# Side-chain replacements in a nanobody against an Imm30 family immunity protein

The surface covered by the binder was a largely helical patch, bordered by loops, on an Imm30 family immunity protein from Bacillaceae. It mixed acidic side chains with aromatic and aliphatic ones.

Target sequence: MDYTDVIHRLKDNRLMHSEQEIILFEEALEEVANTNDDHLIGQLMDVLDDETEQEEVMWGLIHIHTIEYLSGFSPKRGLKQMIAAVPMNIEKSREWMVILHYRILNHDDYRNLFIEALKEADIICKSVVLNLLEDIKDDNPSDFTDKVEEVKKGLCT

Starting nanobody (VHH): QVQLVESGGGLVQAGGSLRLSCTASGRTIRGMSLAWFRQAPGKERDRVSAIGLSSRRTWYHDSVKGRFTISRDNAKNTVYLQMNSLKPEDTAVYYCAALDLRSDSPSSEYGYWGQGTQVTVSS

This is the structural model for those sequences.
Amino acid sequence: MDYTDVIHRLKDNRLMHSEQEIILFEEALEEVANTNDDHLIGQLMDVLDDETEQEEVMWGLIHIHTIEYLSGFSPKRGLKQMIAAVPMNIEKSREWMVILHYRILNHDDYRNLFIEALKEADIICKSVVLNLLEDIKDDNPSDFTDKVEEVKKGLCT
Amino acid sequence: QVQLVESGGGLVQAGGSLRLSCTASGRTIRGMSLAWFRQAPGKERDRVSAIGLSSRRTWYHDSVKGRFTISRDNAKNTVYLQMNSLKPEDTAVYYCAALDLRSDSPSSEYGYWGQGTQVTVSS
Repeated sequence: MDYTDVIHRLKDNRLMHSEQEIILFEEALEEVANTNDDHLIGQLMDVLDDETEQEEVMWGLIHIHTIEYLSGFSPKRGLKQMIAAVPMNIEKSREWMVILHYRILNHDDYRNLFIEALKEADIICKSVVLNLLEDIKDDNPSDFTDKVEEVKKGLCT
Repeated sequence: QVQLVESGGGLVQAGGSLRLSCTASGRTIRGMSLAWFRQAPGKERDRVSAIGLSSRRTWYHDSVKGRFTISRDNAKNTVYLQMNSLKPEDTAVYYCAALDLRSDSPSSEYGYWGQGTQVTVSS
């Protein structure tokens, strides 16, 4: 099925400057959630934007309706799409990328699959993602040092 | 657990300036949306200004637009409120508040609050 229209509606309304943009964004989110098509995850990563006026609504893109929900169908395939999307989106949505990786690191099963997916990524993806993980470690070393070092160690095997 | 501590309040003459600071401990403010609220005696607590995940996303109550500037410094774990051209009507206890978007169930309500700092603007 072609989801180009729903992805464009999410992108066009992602800054949510008006009530109408909020409504259109939320309607598109619900439409995506009803698809159950986990091949959309990479395109949904492109919608994230640090400049959104409605951070709570955009948070729904990560958890309730889209990225995390759809990744549940095939977690490793979902994580590979997330990783592949990071380099192109890092400038626009750096803070959302940090939030997403915080959530991945905090879940033991996802962290293990994340290591596997990251090993298969190209060198650019690995480099950008590792820099994000260093930021997370530096921001909260008591909670994340062991988790980030676990990922780094896993990449060497 | 996040602890928010405000500083920089005090007594100032009308037309003067103050800079409020809110420093977090226990957790980085990165990943948080932050705001300043104020409460004058006998009034409800009102949001004065807000700053999103990005330093570029700011909001100001109409009564303070052009006079107040919110900013954040994630490296110093601090959010600031620069208050210029102060008026007696700005007299209030000012509170720092945070919403942590890294949680499993963020709400529309700020979950973390400071104890407040008094700002008094004399005529």

Every structure and outcome here reflects a prediction model's view of the interface, not a laboratory measurement. A script chose the replacements and applied them to the best design so far, the current lead. Replacements were always in the binder, whose numbering is sequential and follows no antibody scheme.

## 1. Positions 33, 57 and 102

The first variant combined S to W at position 33 (CDR1), R to Y at position 57 (CDR2) and R to I at position 102 (CDR3). The starting design had no reliable placement from which to read contacts. In this model, the replacements appeared to leave the binder better at binding the target, and the variant became the current lead.

W33 hydrogen-bonded to target E55 and lay against E55, E56 and W59, while Y57 met target E53 and E55. I102 rested on target I99 and Y102, with a backbone hydrogen bond to N106. Added nonpolar surface probably helped seat the loops.

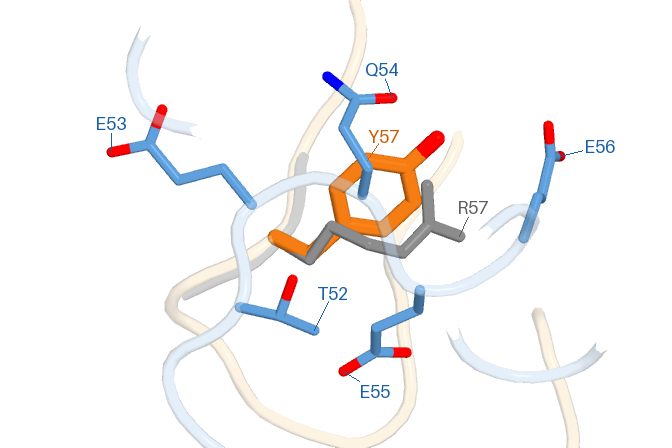
R to Y at position 57 is superimposed near target E53 and E55, with the old side chain gray, the new one orange and target residues blue. Dashes in these pictures mark polar contacts in a single prediction; only those that persist from model to model count as bonds in the text.

## 2. Positions 30, 57 and 101

The replacements were R to Y at position 30 (CDR1), Y to F at position 57 and L to F at position 101 (CDR3). R30 had formed salt bridges with target E95 and D139, close to the like-charged R94. Y57 had touched target E53 and E55, and L101 target W59 and I99. The variant was predicted to stick about as tightly as before and was not kept.

In a different pose, Y30 met target D139 and N140, F57 moved to target D50, E51 and E95, and F101 added target W96. New packing may have offset the lost salt bridges.

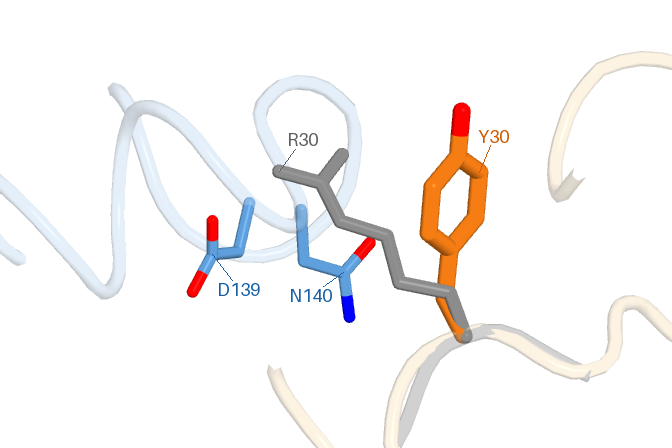
R to Y at position 30 is superimposed beside target D139 and N140.

## 3. Positions 31, 53 and 101

This variant carried G to H at position 31 (CDR1), L to W at position 53 (CDR2) and L to M at position 101. G31 had grazed target I99, L53 had contacted target E55, E95, W96 and I99, and L101 had lain on target W59 and I99. Predicted affinity held roughly steady, and the current lead stayed.

H31 hydrogen-bonded to target E95 and W53 to target E55, while M101 preserved leucine's contacts. The extra hydrogen bonds brought no evident gain.

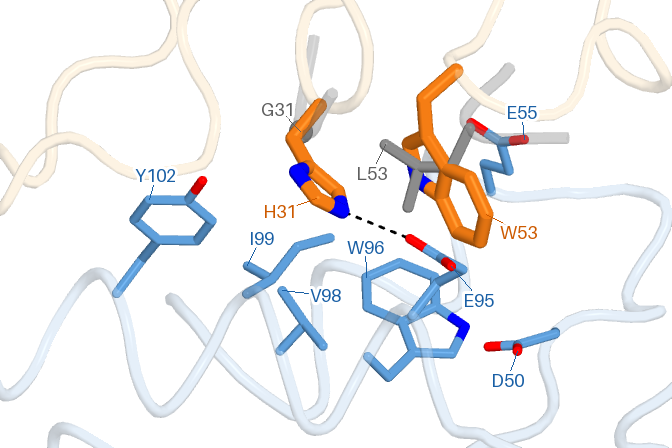
L to W at position 53 and G to H at position 31 appear with target E55, E95, W96 and I99.

## 4. Positions 53, 103 and 106

L to N at position 53 accompanied S to A at position 103 and P to A at position 106, both in CDR3. L53 had lain against target W96 and I99, S103 had made a backbone hydrogen bond to target R103, and P106 had touched target W59, H63 and R103. In silico, affinity declined sharply relative to the current lead.

No dependable pose emerged. Lost leucine packing or lost proline rigidity could have contributed.

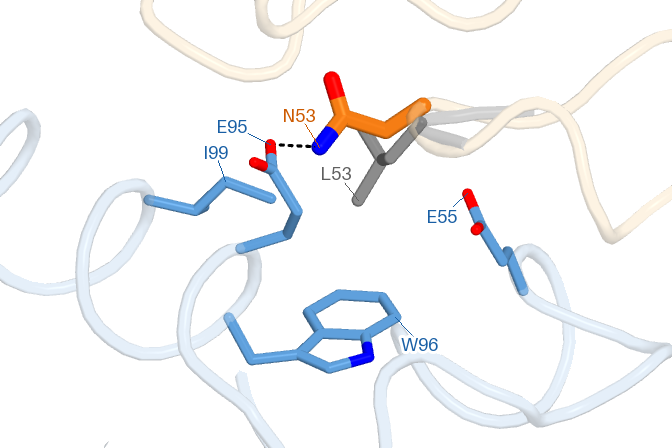
L to N at position 53 is shown among target E55, E95, W96 and I99.

## 5. Positions 30, 33 and 57

The replacements were R to S at position 30, W to S at position 33 and Y to R at position 57. R30 had paired with target E95 and D139, W33 had covered target E55, E56 and W59, and Y57 had met target E53 and E55. Against the target, the modelled variant performed far worse than the current lead.

It could not be placed reliably, suggesting that I102 was insufficient once both aromatic rings and the R30 salt bridges were gone.

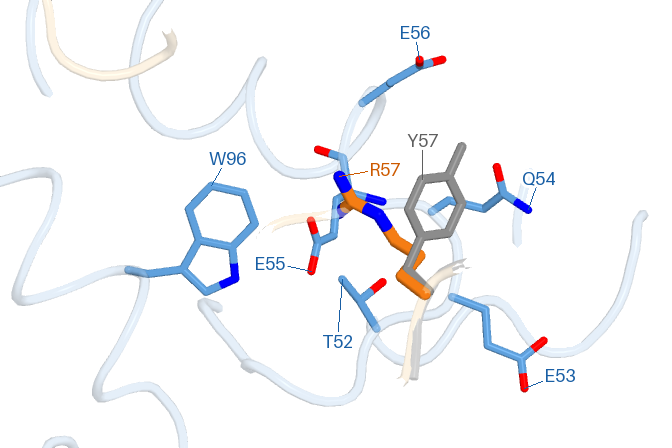
Y to R at position 57 is superimposed near target E53, E55 and W96.

## 6. Positions 52 and 104

G to Y at position 52 (CDR2) was paired with D to I at position 104 (CDR3). G52 had only brushed target E55, and D104 had rested on target H107. According to the prediction, the variant bound far worse than the current lead.

Its position on the target was uncertain. A rigid ring may have fitted poorly at position 52, or isoleucine may have disturbed CDR3.

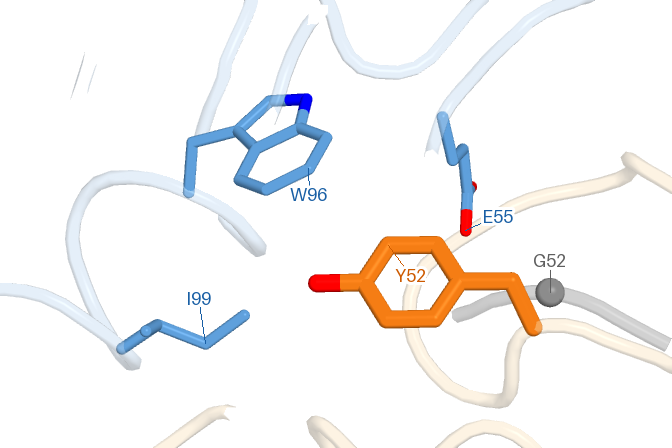
G to Y at position 52 is overlaid near target E55, W96 and I99.

## 7. Positions 33 and 53

This variant carried W to T at position 33 and L to P at position 53. Both old residues had touched target E55, with W33 also reaching target W59 and L53 target W96. In this model, the pair appeared to leave the binder much worse at binding.

No clear pose remained. Threonine probably could not cover the area of an indole ring, and proline may have distorted the CDR2 backbone.

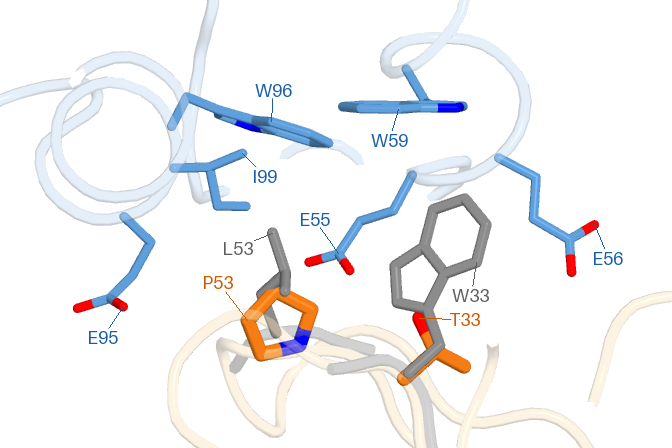
L to P at position 53 and W to T at position 33 are overlaid near target E55, W59 and W96.

## 8. Positions 30, 57 and 102

R to K at position 30 came with Y to R at position 57 and I to Y at position 102. R30 had paired with target E95 and D139, Y57 had met target E53 and E55, and I102 had sat on target I99 and Y102. Put simply, the binder was expected to stick less tightly.

Its placement was unresolved. Adding positive charge near acidic residues apparently did not make up for the altered packing.

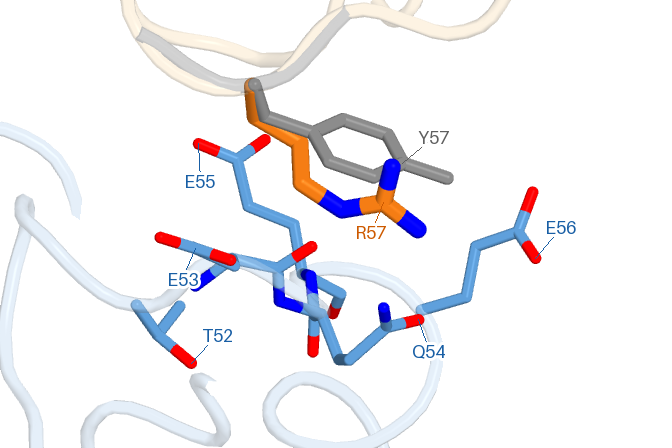
Y to R at position 57 is overlaid beside target E53, Q54 and E55.

## 9. Positions 28, 33 and 53

The replacements were T to F at position 28 (CDR1), W to Y at position 33 and L to K at position 53. T28 had touched target N140, while W33 and L53 together had covered target E55, W59, W96 and I99. Under these changes, computed affinity went down steeply.

No trustworthy contacts could be read. A smaller ring and a charged lysine may have covered the nonpolar patch poorly.

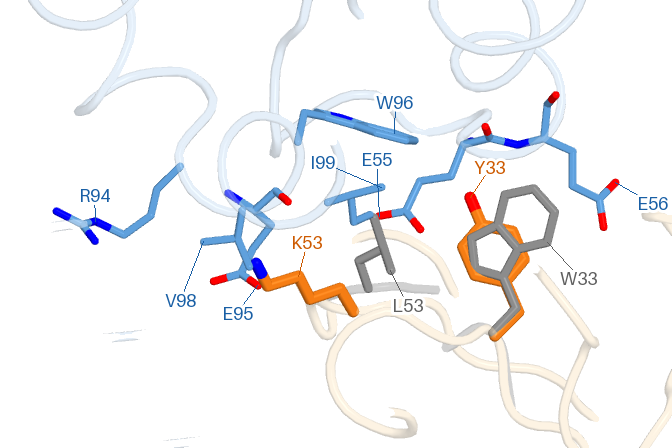
L to K at position 53 and W to Y at position 33 are superimposed near target E55, E95, W96 and I99.

## 10. Positions 33 and 101

W to K at position 33 was combined with L to W at position 101. Both old side chains had leaned on target W59. In silico, affinity fell far below that of the current lead.

The model found no convincing arrangement. Lysine could in principle pair with target E55 or E56, but probably could not replace the indole's packing, and W101 may have been too bulky.

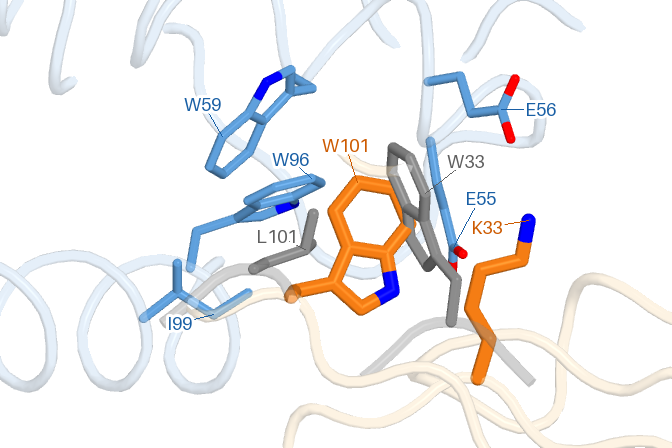
L to W at position 101 and W to K at position 33 appear with target E55, E56, W59 and I99.

## 11. Positions 31, 52 and 55

This variant carried G to S at position 31, G to R at position 52 and S to G at position 55 (CDR2). G31 had grazed target I99 and G52 target E55, while S55 had no lasting contact. Against the target, the modelled variant performed far better and became the current lead.

R52 formed a salt bridge with target E95, hydrogen-bonded to the target D50 backbone and lay along D50 and E55. S31 met target Y102. The pose shifted, pairing binder R27 with target D143 and bringing W33 onto target W96, while R30 left target R94 and E95. Arginine's reach into the acidic cluster was a plausible cause, though it was not tested alone.

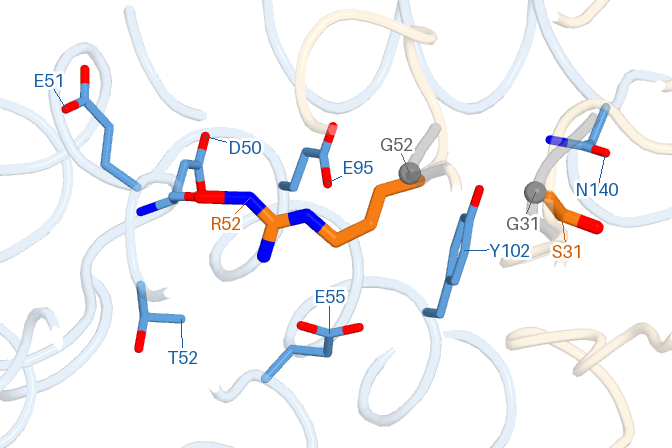
G to R at position 52 and G to S at position 31 are superimposed near target D50, E55, E95 and Y102.

## 12. Positions 53, 101 and 106

The replacements were L to K at position 53, L to N at position 101 and P to T at position 106. L53 had touched target E95, L101 had covered target W59, I99 and Y102, and P106 had made a backbone hydrogen bond to target W59. The prediction had this variant binding far worse than the current lead.

K53 gained a salt bridge with target D139, but neither N101 nor T106 contacted target W59. Withdrawal from that ring may have outweighed the new charge pair.

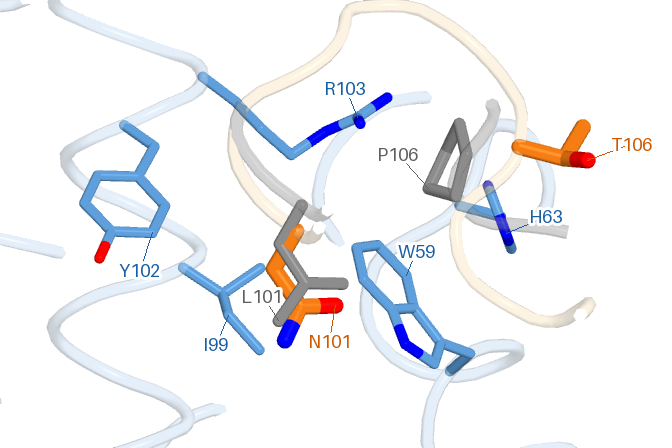
L to N at position 101 and P to T at position 106 are shown with target W59, H63, I99 and Y102.

## 13. Positions 52 and 102

R to G at position 52 accompanied I to R at position 102. R52 had engaged target D50, E55 and E95, and I102 had nestled among target Y102, N140, D143 and F144. In this model, the binder appeared much worse at binding.

It lacked a well-defined pose. Glycine gave up the salt bridge, and arginine probably suited the aromatic surroundings of position 102 poorly.

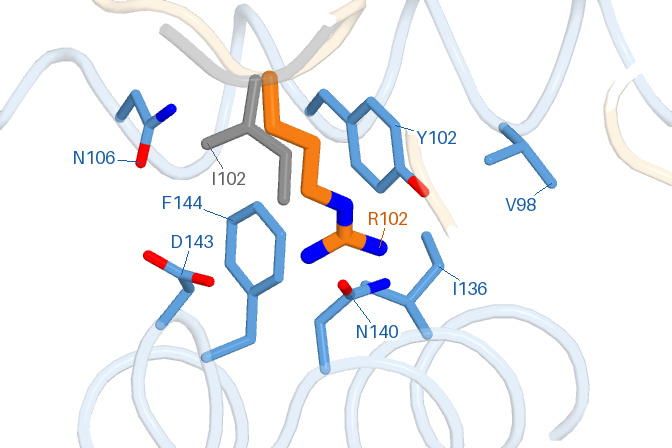
I to R at position 102 is overlaid among target Y102, N106, D143 and F144.

## 14. Positions 30 and 109

R to N at position 30 was paired with E to G at position 109 (CDR3). R30 had rested on target D139 without a salt bridge, and E109 had no persistent contact. The variant was predicted to stick more tightly and became the current lead.

N30 hydrogen-bonded to the target D139 backbone, L101 regained a backbone hydrogen bond to target R103, and binder S105 met target W59. The short amide may have fitted better, or removing glutamate may have eased repulsion from the acidic target.

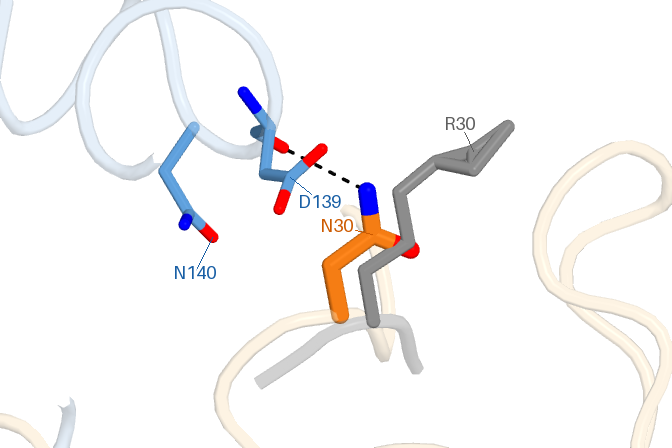
R to N at position 30 appears beside target D139 and N140.

## 15. Positions 101 and 102

This variant combined L to R at position 101 and I to W at position 102. L101 had covered target W59 and I99, and I102 target Y102, N106, D143 and F144. Under these replacements, predicted affinity dropped greatly.

The binder had no reliable placement. Positive charge near target R103 or crowding by tryptophan could have been responsible.

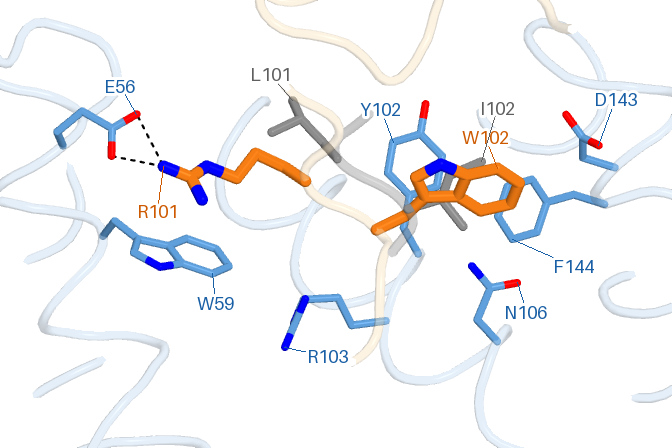
I to W at position 102 and L to R at position 101 are shown with target W59, Y102, R103 and F144.

## 16. Positions 31, 57 and 106

The replacements were S to T at position 31, Y to F at position 57 and P to A at position 106. S31 had touched target Y102, Y57 target D50, E51 and E95, and P106 target E56 and W59. In silico, affinity declined sharply relative to the current lead.

T31 kept its contact, F57 retained only target D50, and A106 made a backbone hydrogen bond to target H63. Binder S54 lost its hydrogen bonds to target E95, and R27 its salt bridge. The contacts did not reveal which modest replacement caused these wider losses.

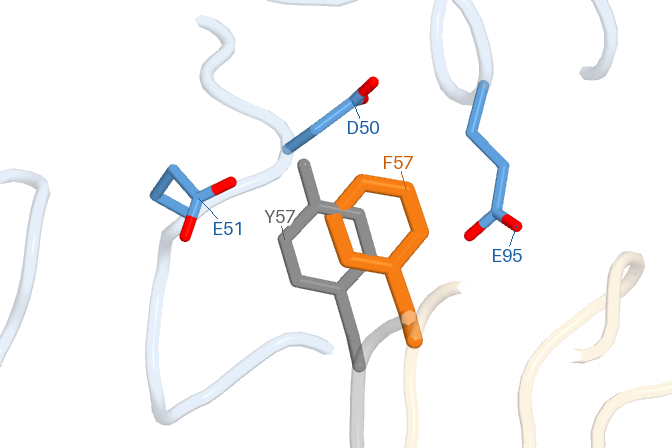
Y to F at position 57 appears with target D50, E51 and E95.

## 17. Positions 101 and 104

L to D at position 101 came with D to R at position 104. Both old residues had made backbone hydrogen bonds to target R103, and L101 had lain on target W59 and I99. Against the target, the modelled variant performed far worse than the current lead.

D101 held no stable contact, R104 only skimmed target W59, and binder W33 lost that ring. A carboxylate was probably ill suited to this nonpolar patch.

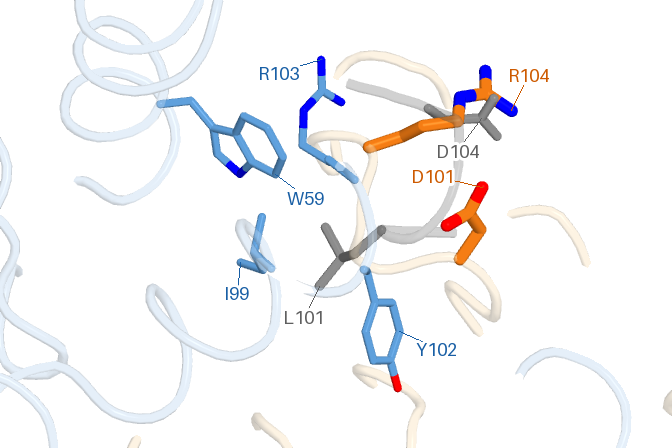
L to D at position 101 and D to R at position 104 are shown with target W59, I99, Y102 and R103.

## The resulting design and the target's preferences

Variant 14 was the best overall and was predicted to bind far better than the start, with a confidently modelled interface. It carried the replacements from variants 1, 11 and 14.

Final sequence: QVQLVESGGGLVQAGGSLRLSCTASGRTINSMWLAWFRQAPGKERDRVSAIRLSGRYTWYHDSVKGRFTISRDNAKNTVYLQMNSLKPEDTAVYYCAALDLISDSPSSGYGYWGQGTQVTVSS

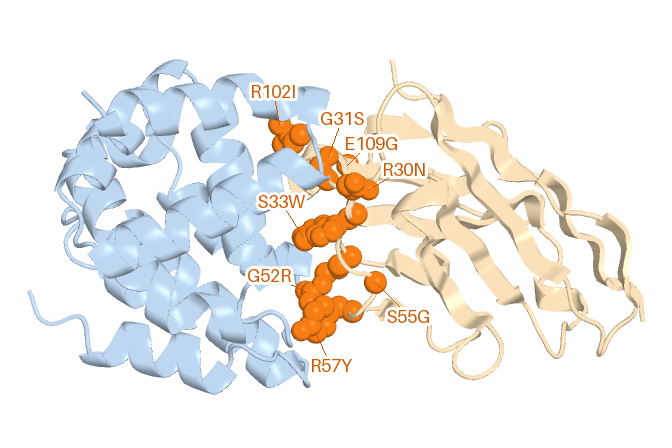
The whole complex shows the target in pale blue, the binder in pale orange and side chains that differ from the start as orange spheres.

The predictions favored a nonpolar centre, with binder W33 against target E55, W59 and W96, L53 and L101 on target I99, L101 and P106 on target W59, and I102 against target Y102 and F144. Around it they favored polar partners for acidic residues: R52, S54 and Y57 at target E95, N30 at the target D139 backbone, R27 at target D143 and framework R47 at target E56.

Because replacements always came in groups, single-position preferences remained inferences. Before variant 11, tryptophan at position 53 and phenylalanine or methionine at position 101 were tolerated. The predictions disfavored variants that gave up W33 or P106, put polar or charged residues at positions 53 or 101, or placed arginine or a large ring at position 102. Positive charge appeared to suit this acidic target where it reached a carboxylate without displacing nonpolar packing.